Client: Which surface of the target, a SpoVT-AbrB domain-containing protein, does this nanobody cover?

Target: MQKLKEHVGVNGLCIPTQIMEEYGIKEGSSVTVELDRGCIKIFPKEVTPDEIENNALGYLLENVGDAVVIEKPEFCKDKWNVPVLYAEKEVGRLVFSKSGGLISDESSAPREIIERINED

Starting nanobody: EVQLVESGGGQVETGGSLRLSCQASGSISDIRVMAWFRQRPGKEREFVATIGISDGSTTYGSSVKGRFTISRDNAKSTVYLQMNSLKPEDTAVYYCYALQGNDKSWGQGTQVTVSS

The predicted pose of the binder on its target:
Amino acid sequence: MQKLKEHVGVNGLCIPTQIMEEYGIKEGSSVTVELDRGCIKIFPKEVTPDEIENNALGYLLENVGDAVVIEKPEFCKDKWNVPVLYAEKEVGRLVFSKSGGLISDESSAPREIIERINED
Amino acid sequence: EVQLVESGGGQVETGGSLRLSCQASGSISDIRVMAWFRQRPGKEREFVATIGISDGSTTYGSSVKGRFTISRDNAKSTVYLQMNSLKPEDTAVYYCYALQGNDKSWGQGTQVTVSS
């Protein structure tokens, strides 16, 4: 059993990111917090294809607009891939981590998607 | 084809609350996502919130996160938007949106006015 000593501050309890990463919890990912009789348990959130689909649609609706559609999320090499289409042509791709966080530097930027929509 | 009808709009004072409803009817099988958008005066339509119909997962626009809650009642084919801590800048026409397969449907909109 490994023990960590931390102090509760004005913003609550801070656990170092390197410790959280050892348990599969990365910056920007979601967790399930279970509260039980004097303890707090933190678990990585299980992510489904439907949840990835909703995350992708929400991101596109907010940042690109409603002209695009997506294909079903594909899980490959520990990442989720979501092709973005306009008029049956792929105009971008969104990549999410295993825990459902968008990986911006591996994803098409919203401006790139918008430019590809406008080229046609 | 799916039809969307919004209701629950009206006038409320700053700090107040309203609950919008959007009922889907017609050919409602295979709806993937329902969402709320709004169009503020002189602005383009902007994203407010989504809900995945099968799994209930939600996303929110940054300007409403923490104040608005989207929810569903699949038995009634209805999606709600609970709006709390309303501000004058929330004044807008609120539109319901549904994605069925790749087909997009919009409601007619409902006016929300937040007075000082």

Consultant: It covers an acidic helix spanning target D50 to N63, and the loop that follows. Every structure and outcome here is computed, with nothing measured. Numbering is sequential along each chain, without an antibody scheme. Each round alters the template, meaning the best design so far.

Client: If S54G is made, does binding suffer?

Consultant: No, it is predicted to hold steady. This CDR2 serine hydrogen-bonds to target D50, while glycine makes no lasting contact, so that bond appears dispensable. The template keeps serine.

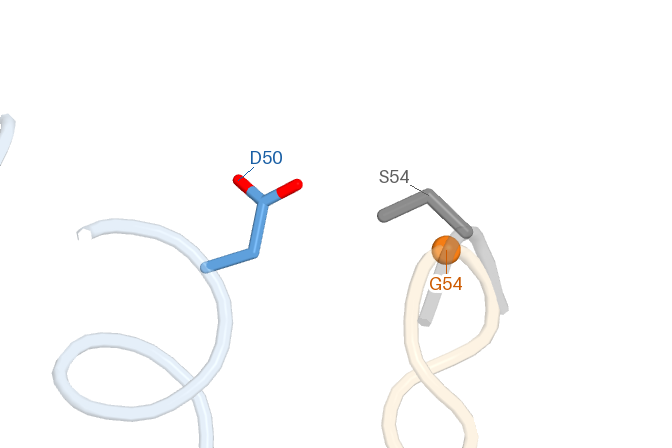
S54G beside target D50, with the old side chain gray, the new one orange and target residues blue. The close-ups each come from a single predicted structure, whose polar contacts are dashed; the discussion ignores those that don't recur across predictions.

Client: Is D55E likely to be harmful?

Consultant: No, it is predicted to be neutral, and D55 stays. In CDR2, aspartate hydrogen-bonds to the backbone of target E51. Glutamate instead rests against target T48 and E51, where nearby negative charge may offset the added packing.

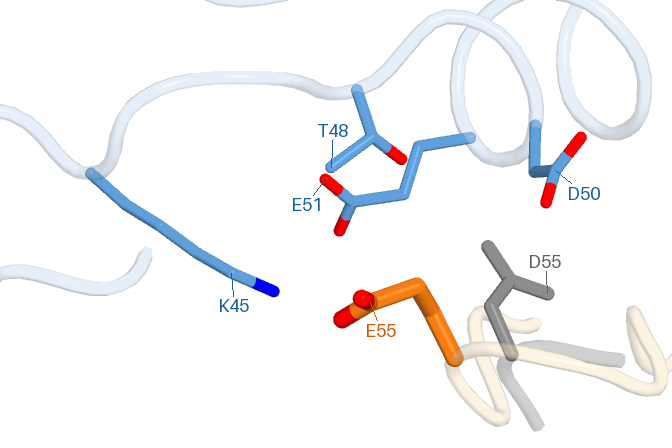
D55E with target K45, T48, D50 and E51.

Client: Does the I51V variant bind less well than the template?

Consultant: No, it is predicted to bind better, and V51 enters the template. Both side chains at this CDR2 position only graze target N54, so the contacts do not explain the gain.

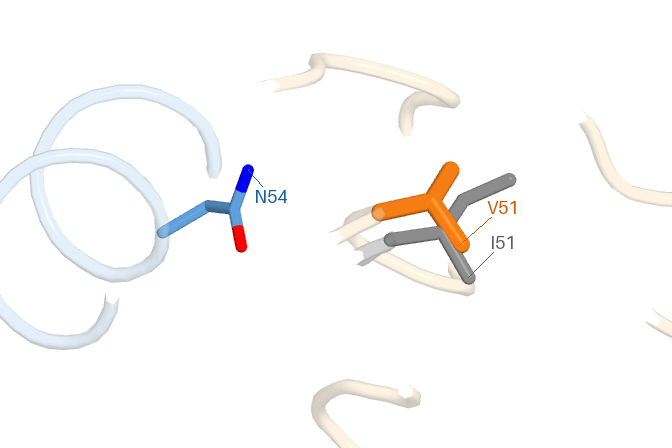
I51V near target N54.

Client: Would binding suffer with T59N?

Consultant: Yes, predicted binding weakens, so threonine stays. It sits in CDR2 against target N55, whereas asparagine hydrogen-bonds to the backbone of target N54 and touches G58. That bond may not repay the cost of stripping water from an amide.

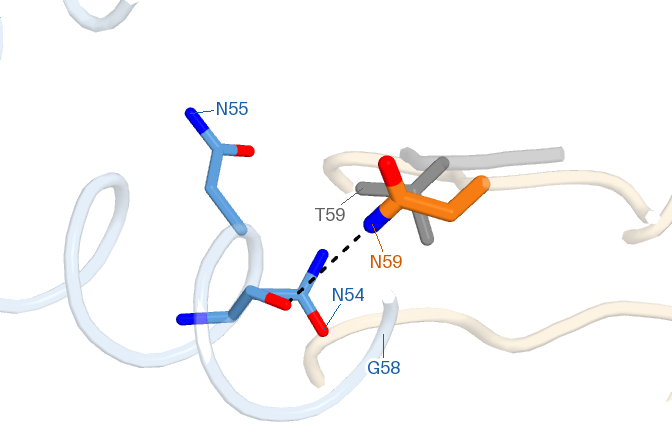
T59N with target N54, N55 and G58.

Client: Is G52Y likely to harm binding?

Consultant: Yes, severely, according to the prediction, so G52 stays. This CDR2 glycine just brushes target N54. The tyrosine variant cannot be placed reliably, so lack of room for its ring is only a plausible explanation.

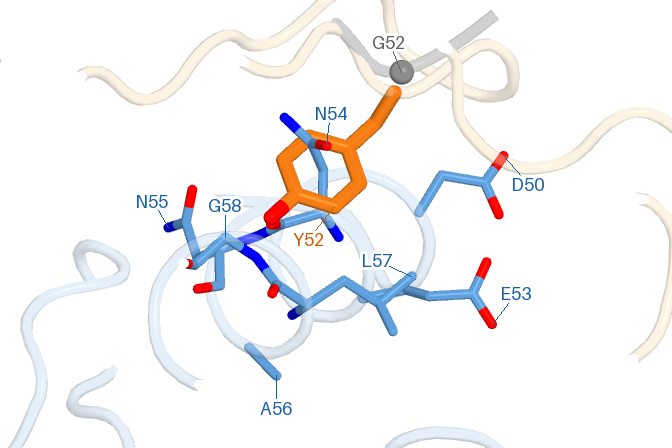
G52Y laid onto the earlier design's pose, with target D50 and E53 through G58.

Client: Does R32A bind less well than the template?

Consultant: Yes, far less well in the prediction, and R32 stays. This CDR1 arginine forms a salt bridge with target E53, which alanine cannot do. Losing the long side chain may remove an anchor, though the variant has no trustworthy bound arrangement to inspect.

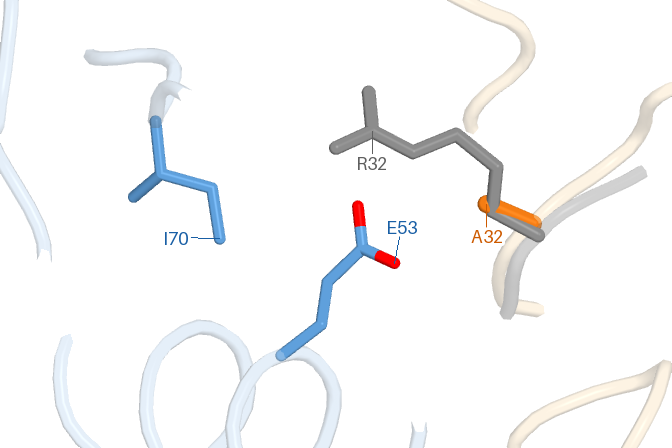
R32A with target E53 and I70.

Client: If T59Y is made, does binding suffer?

Consultant: No, predicted binding improves, and the template takes the tyrosine. Where threonine touches target N55, the ring lies against target G58, Y59 and E62 and hydrogen-bonds to E62. A broad surface with a polar tip probably suits this stretch of helix. Elsewhere, binder G52 gains a backbone hydrogen bond to target N54 as binder T50 loses its bond there, and binder K104 gains a salt bridge with target D66.

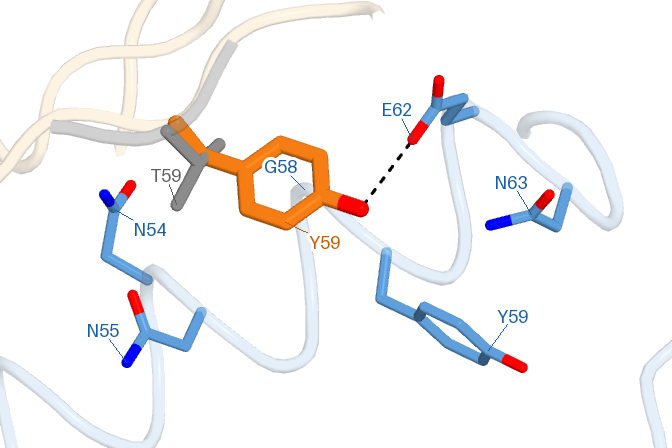
T59Y with target N54, N55, G58, Y59, E62 and N63.

Client: Is R32Y likely to be harmful?

Consultant: No, it is expected to be neutral, and arginine stays. Tyrosine trades the salt bridge for packing against target E53 and L57. Binder F47 also gains contact with target G58, and binder T50 regains its bond to target N54. Packing can apparently stand in for charge here.

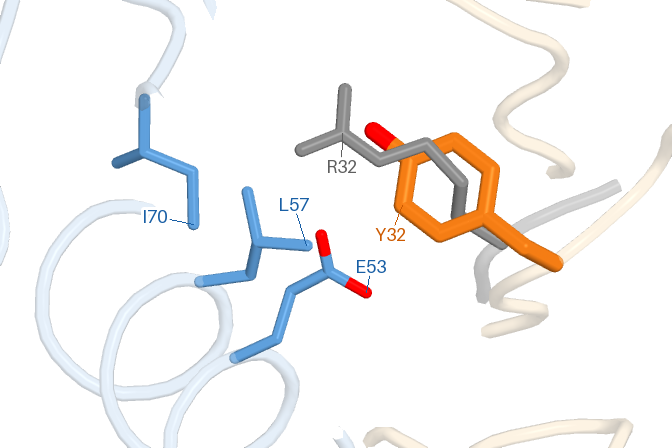
R32Y with target E53, L57 and I70.

Client: Does R32N bind less well than the template?

Consultant: Yes, it is predicted to bind less well and is dropped. Asparagine hardly reaches target E53, probably being too short to offer either arginine's salt bridge or tyrosine's packing.

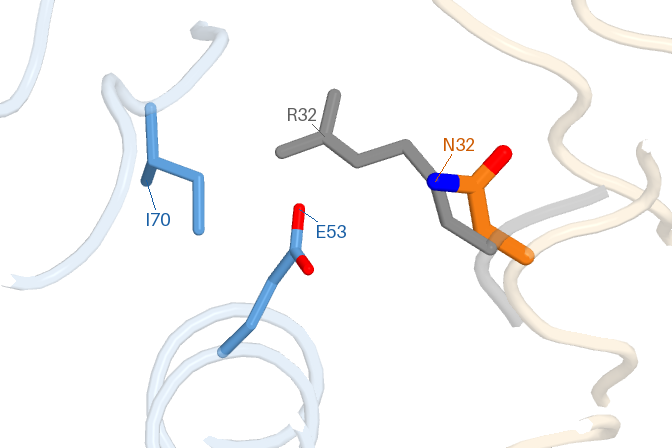
R32N with target E53 and I70.

Client: Would binding suffer with N102R?

Consultant: No, modelled binding improves, and R102 joins the template. Asparagine at this CDR3 position rests on target V69. Arginine forms salt bridges with target E71 and E88 and lies against L85, so its length and charge seem to suit this acidic patch.

Binder R32 also gains packing on target E53 and a hydrogen bond to the I70 backbone, though it nears the positive target K72. Binder S57 loses a hydrogen bond to target N54, and binder K104 loses its packing and salt bridge with target D66.

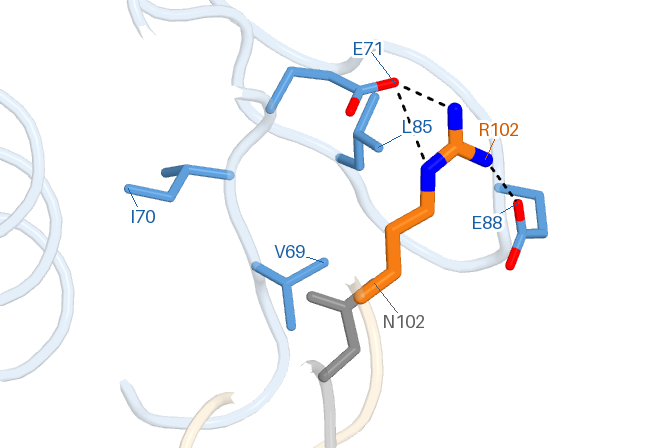
N102R with target V69, I70, E71, L85 and E88.

Client: Is R32G likely to harm binding?

Consultant: Yes, the predicted loss is large, so R32 stays. Arginine now packs and pairs with target E53 and hydrogen-bonds to the backbone of target I70 and E71. Glycine holds no stable contact, and its flexibility may also loosen CDR1. Other contacts shift both ways: binder F37 leaves target D66, for instance, while binder K104 settles against it.

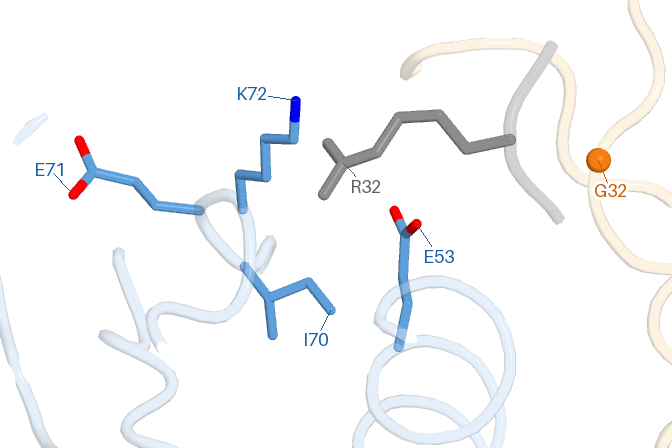
R32G with target E53, I70, E71 and K72.

Client: Does the binder's Y59S variant bind less well than the template?

Consultant: Yes, far less well by prediction, and tyrosine stays. Serine merely skims target N54, N55 and G58, giving up the ring's packing and its bond to target E62. Binder Y97 also loses contact with target L61, suggesting that the ring helps seat neighbouring parts of the interface.

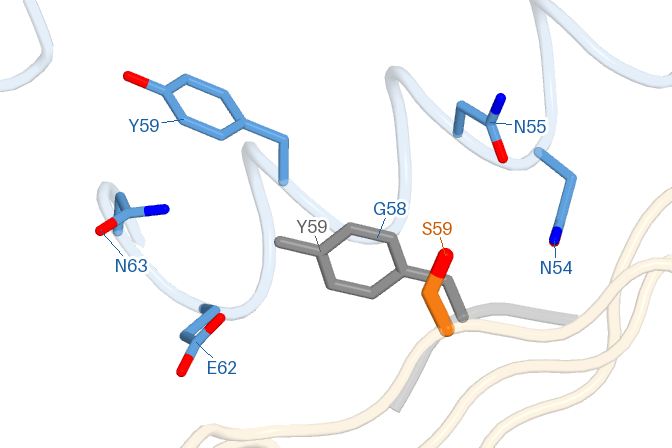
Y59S with target N54, N55, G58, Y59, E62 and N63.

Client: If R32K is made, does binding suffer?

Consultant: Yes, computed binding falls sharply, and arginine is retained. Lysine forms salt bridges with target D50 and E53, but lacks arginine's packing on E53 and its bonds to the target's I70 and E71 backbone. Among other shifts, binder V33 comes away from target L57. Given tyrosine's showing on an earlier template, a flat group with reach may matter more than charge alone.

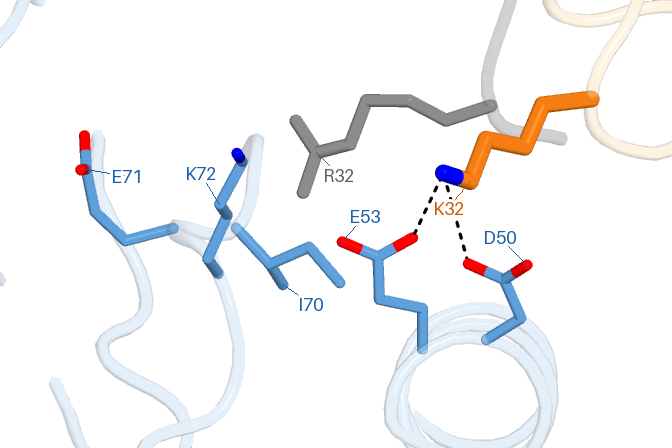
R32K with target D50, E53, I70, E71 and K72.

Client: Is S54H likely to be harmful?

Consultant: No, the prediction is neutral, and serine stays. Histidine replaces the hydrogen bond to target D50 with a glancing contact. As with glycine, the result suggests that this bond contributes little.

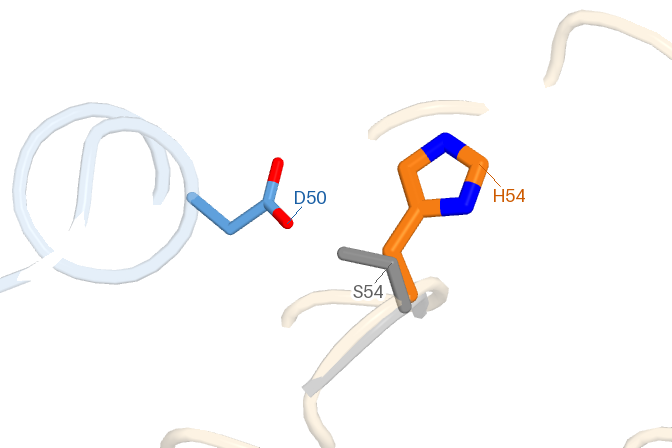
S54H beside target D50.

Client: Does V51I bind less well than the template?

Consultant: No, it is predicted to bind about as well, and V51 stays. Either residue only brushes target N54. Valine's earlier advantage is not evident in this background, and the contacts do not show why.

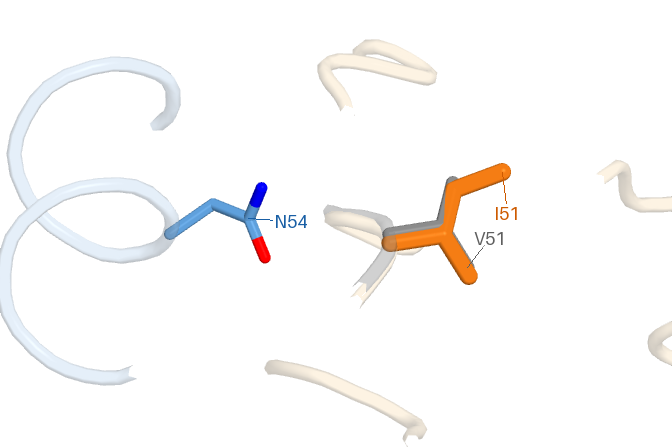
V51I near target N54.

Client: Would binding suffer with Y59D in the binder?

Consultant: Yes, predicted binding suffers greatly, so tyrosine remains. Aspartate makes only faint contact with target N54, N55, G58 and Y59. Binder S62 gains a hydrogen bond to target E62, but binder Y97 again loses target L61. Repulsion from the acidic helix may contribute, although serine's similar result points to the missing ring.

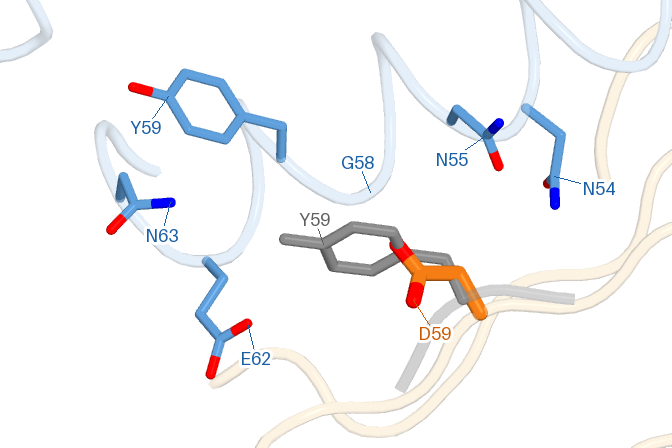
Y59D with target N54, N55, G58, Y59, E62 and N63.

Client: Is L99I likely to harm binding?

Consultant: Yes, it is predicted to be harmful, and L99 stays. This CDR3 leucine touches target L57 and V69, while isoleucine keeps only L57. Binder R32 also loses its bond to the target I70 backbone, and binder F37 its contact with target D66. Branching nearer the backbone probably fits less well between helix and loop.

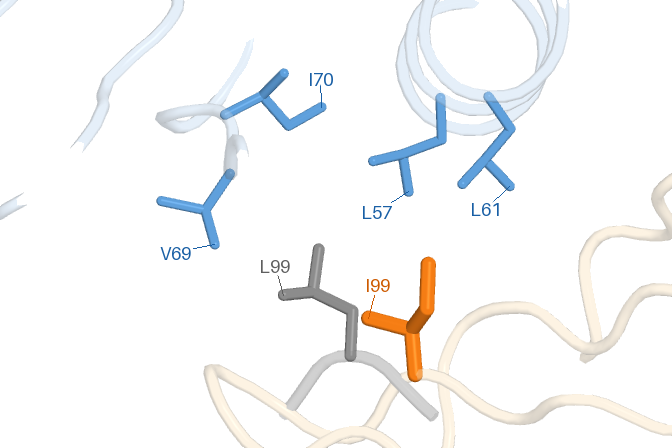
L99I with target L57, L61, V69 and I70.

Client: Which design comes out best overall?

Consultant: It is I51V+T59Y+N102R, predicted to bind far better than the starting nanobody, with a confidently modelled interface.

Final sequence: EVQLVESGGGQVETGGSLRLSCQASGSISDIRVMAWFRQRPGKEREFVATVGISDGSTYYGSSVKGRFTISRDNAKSTVYLQMNSLKPEDTAVYYCYALQGRDKSWGQGTQVTVSS

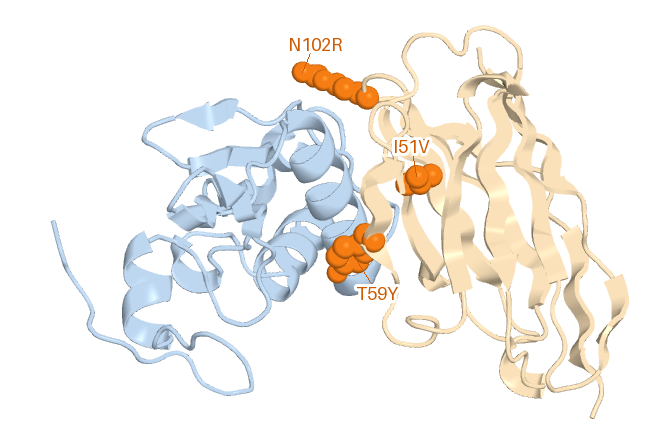
The final complex, with the target pale blue, the binder pale orange and the side chains of I51V+T59Y+N102R as orange spheres.

Client: What does this target want from a binder?

Consultant: The predictions favor side chains that combine packing with polar contacts. On the binder, that means tyrosine at 59 against the helix near target E62, and arginine at 102 reaching target E71 and E88. Binder position 32 favors arginine, linking target E53 to the loop backbone, though tyrosine matches it before R102 is introduced.

They also favor leucine at binder 99, spanning target L57 and V69. Binder F37, F47 and Y97 surround target L61, but no round varies them. Binder positions 54 and 55 tolerate the substitutions tried, and 51 accepts valine or isoleucine in the final background.

The binder changes they disfavor are a bulky ring at 52, small residues or lysine at 32, short polar residues at 59 and isoleucine at 99. Even on this acidic surface, a positive charge seems to need the right shape and reach.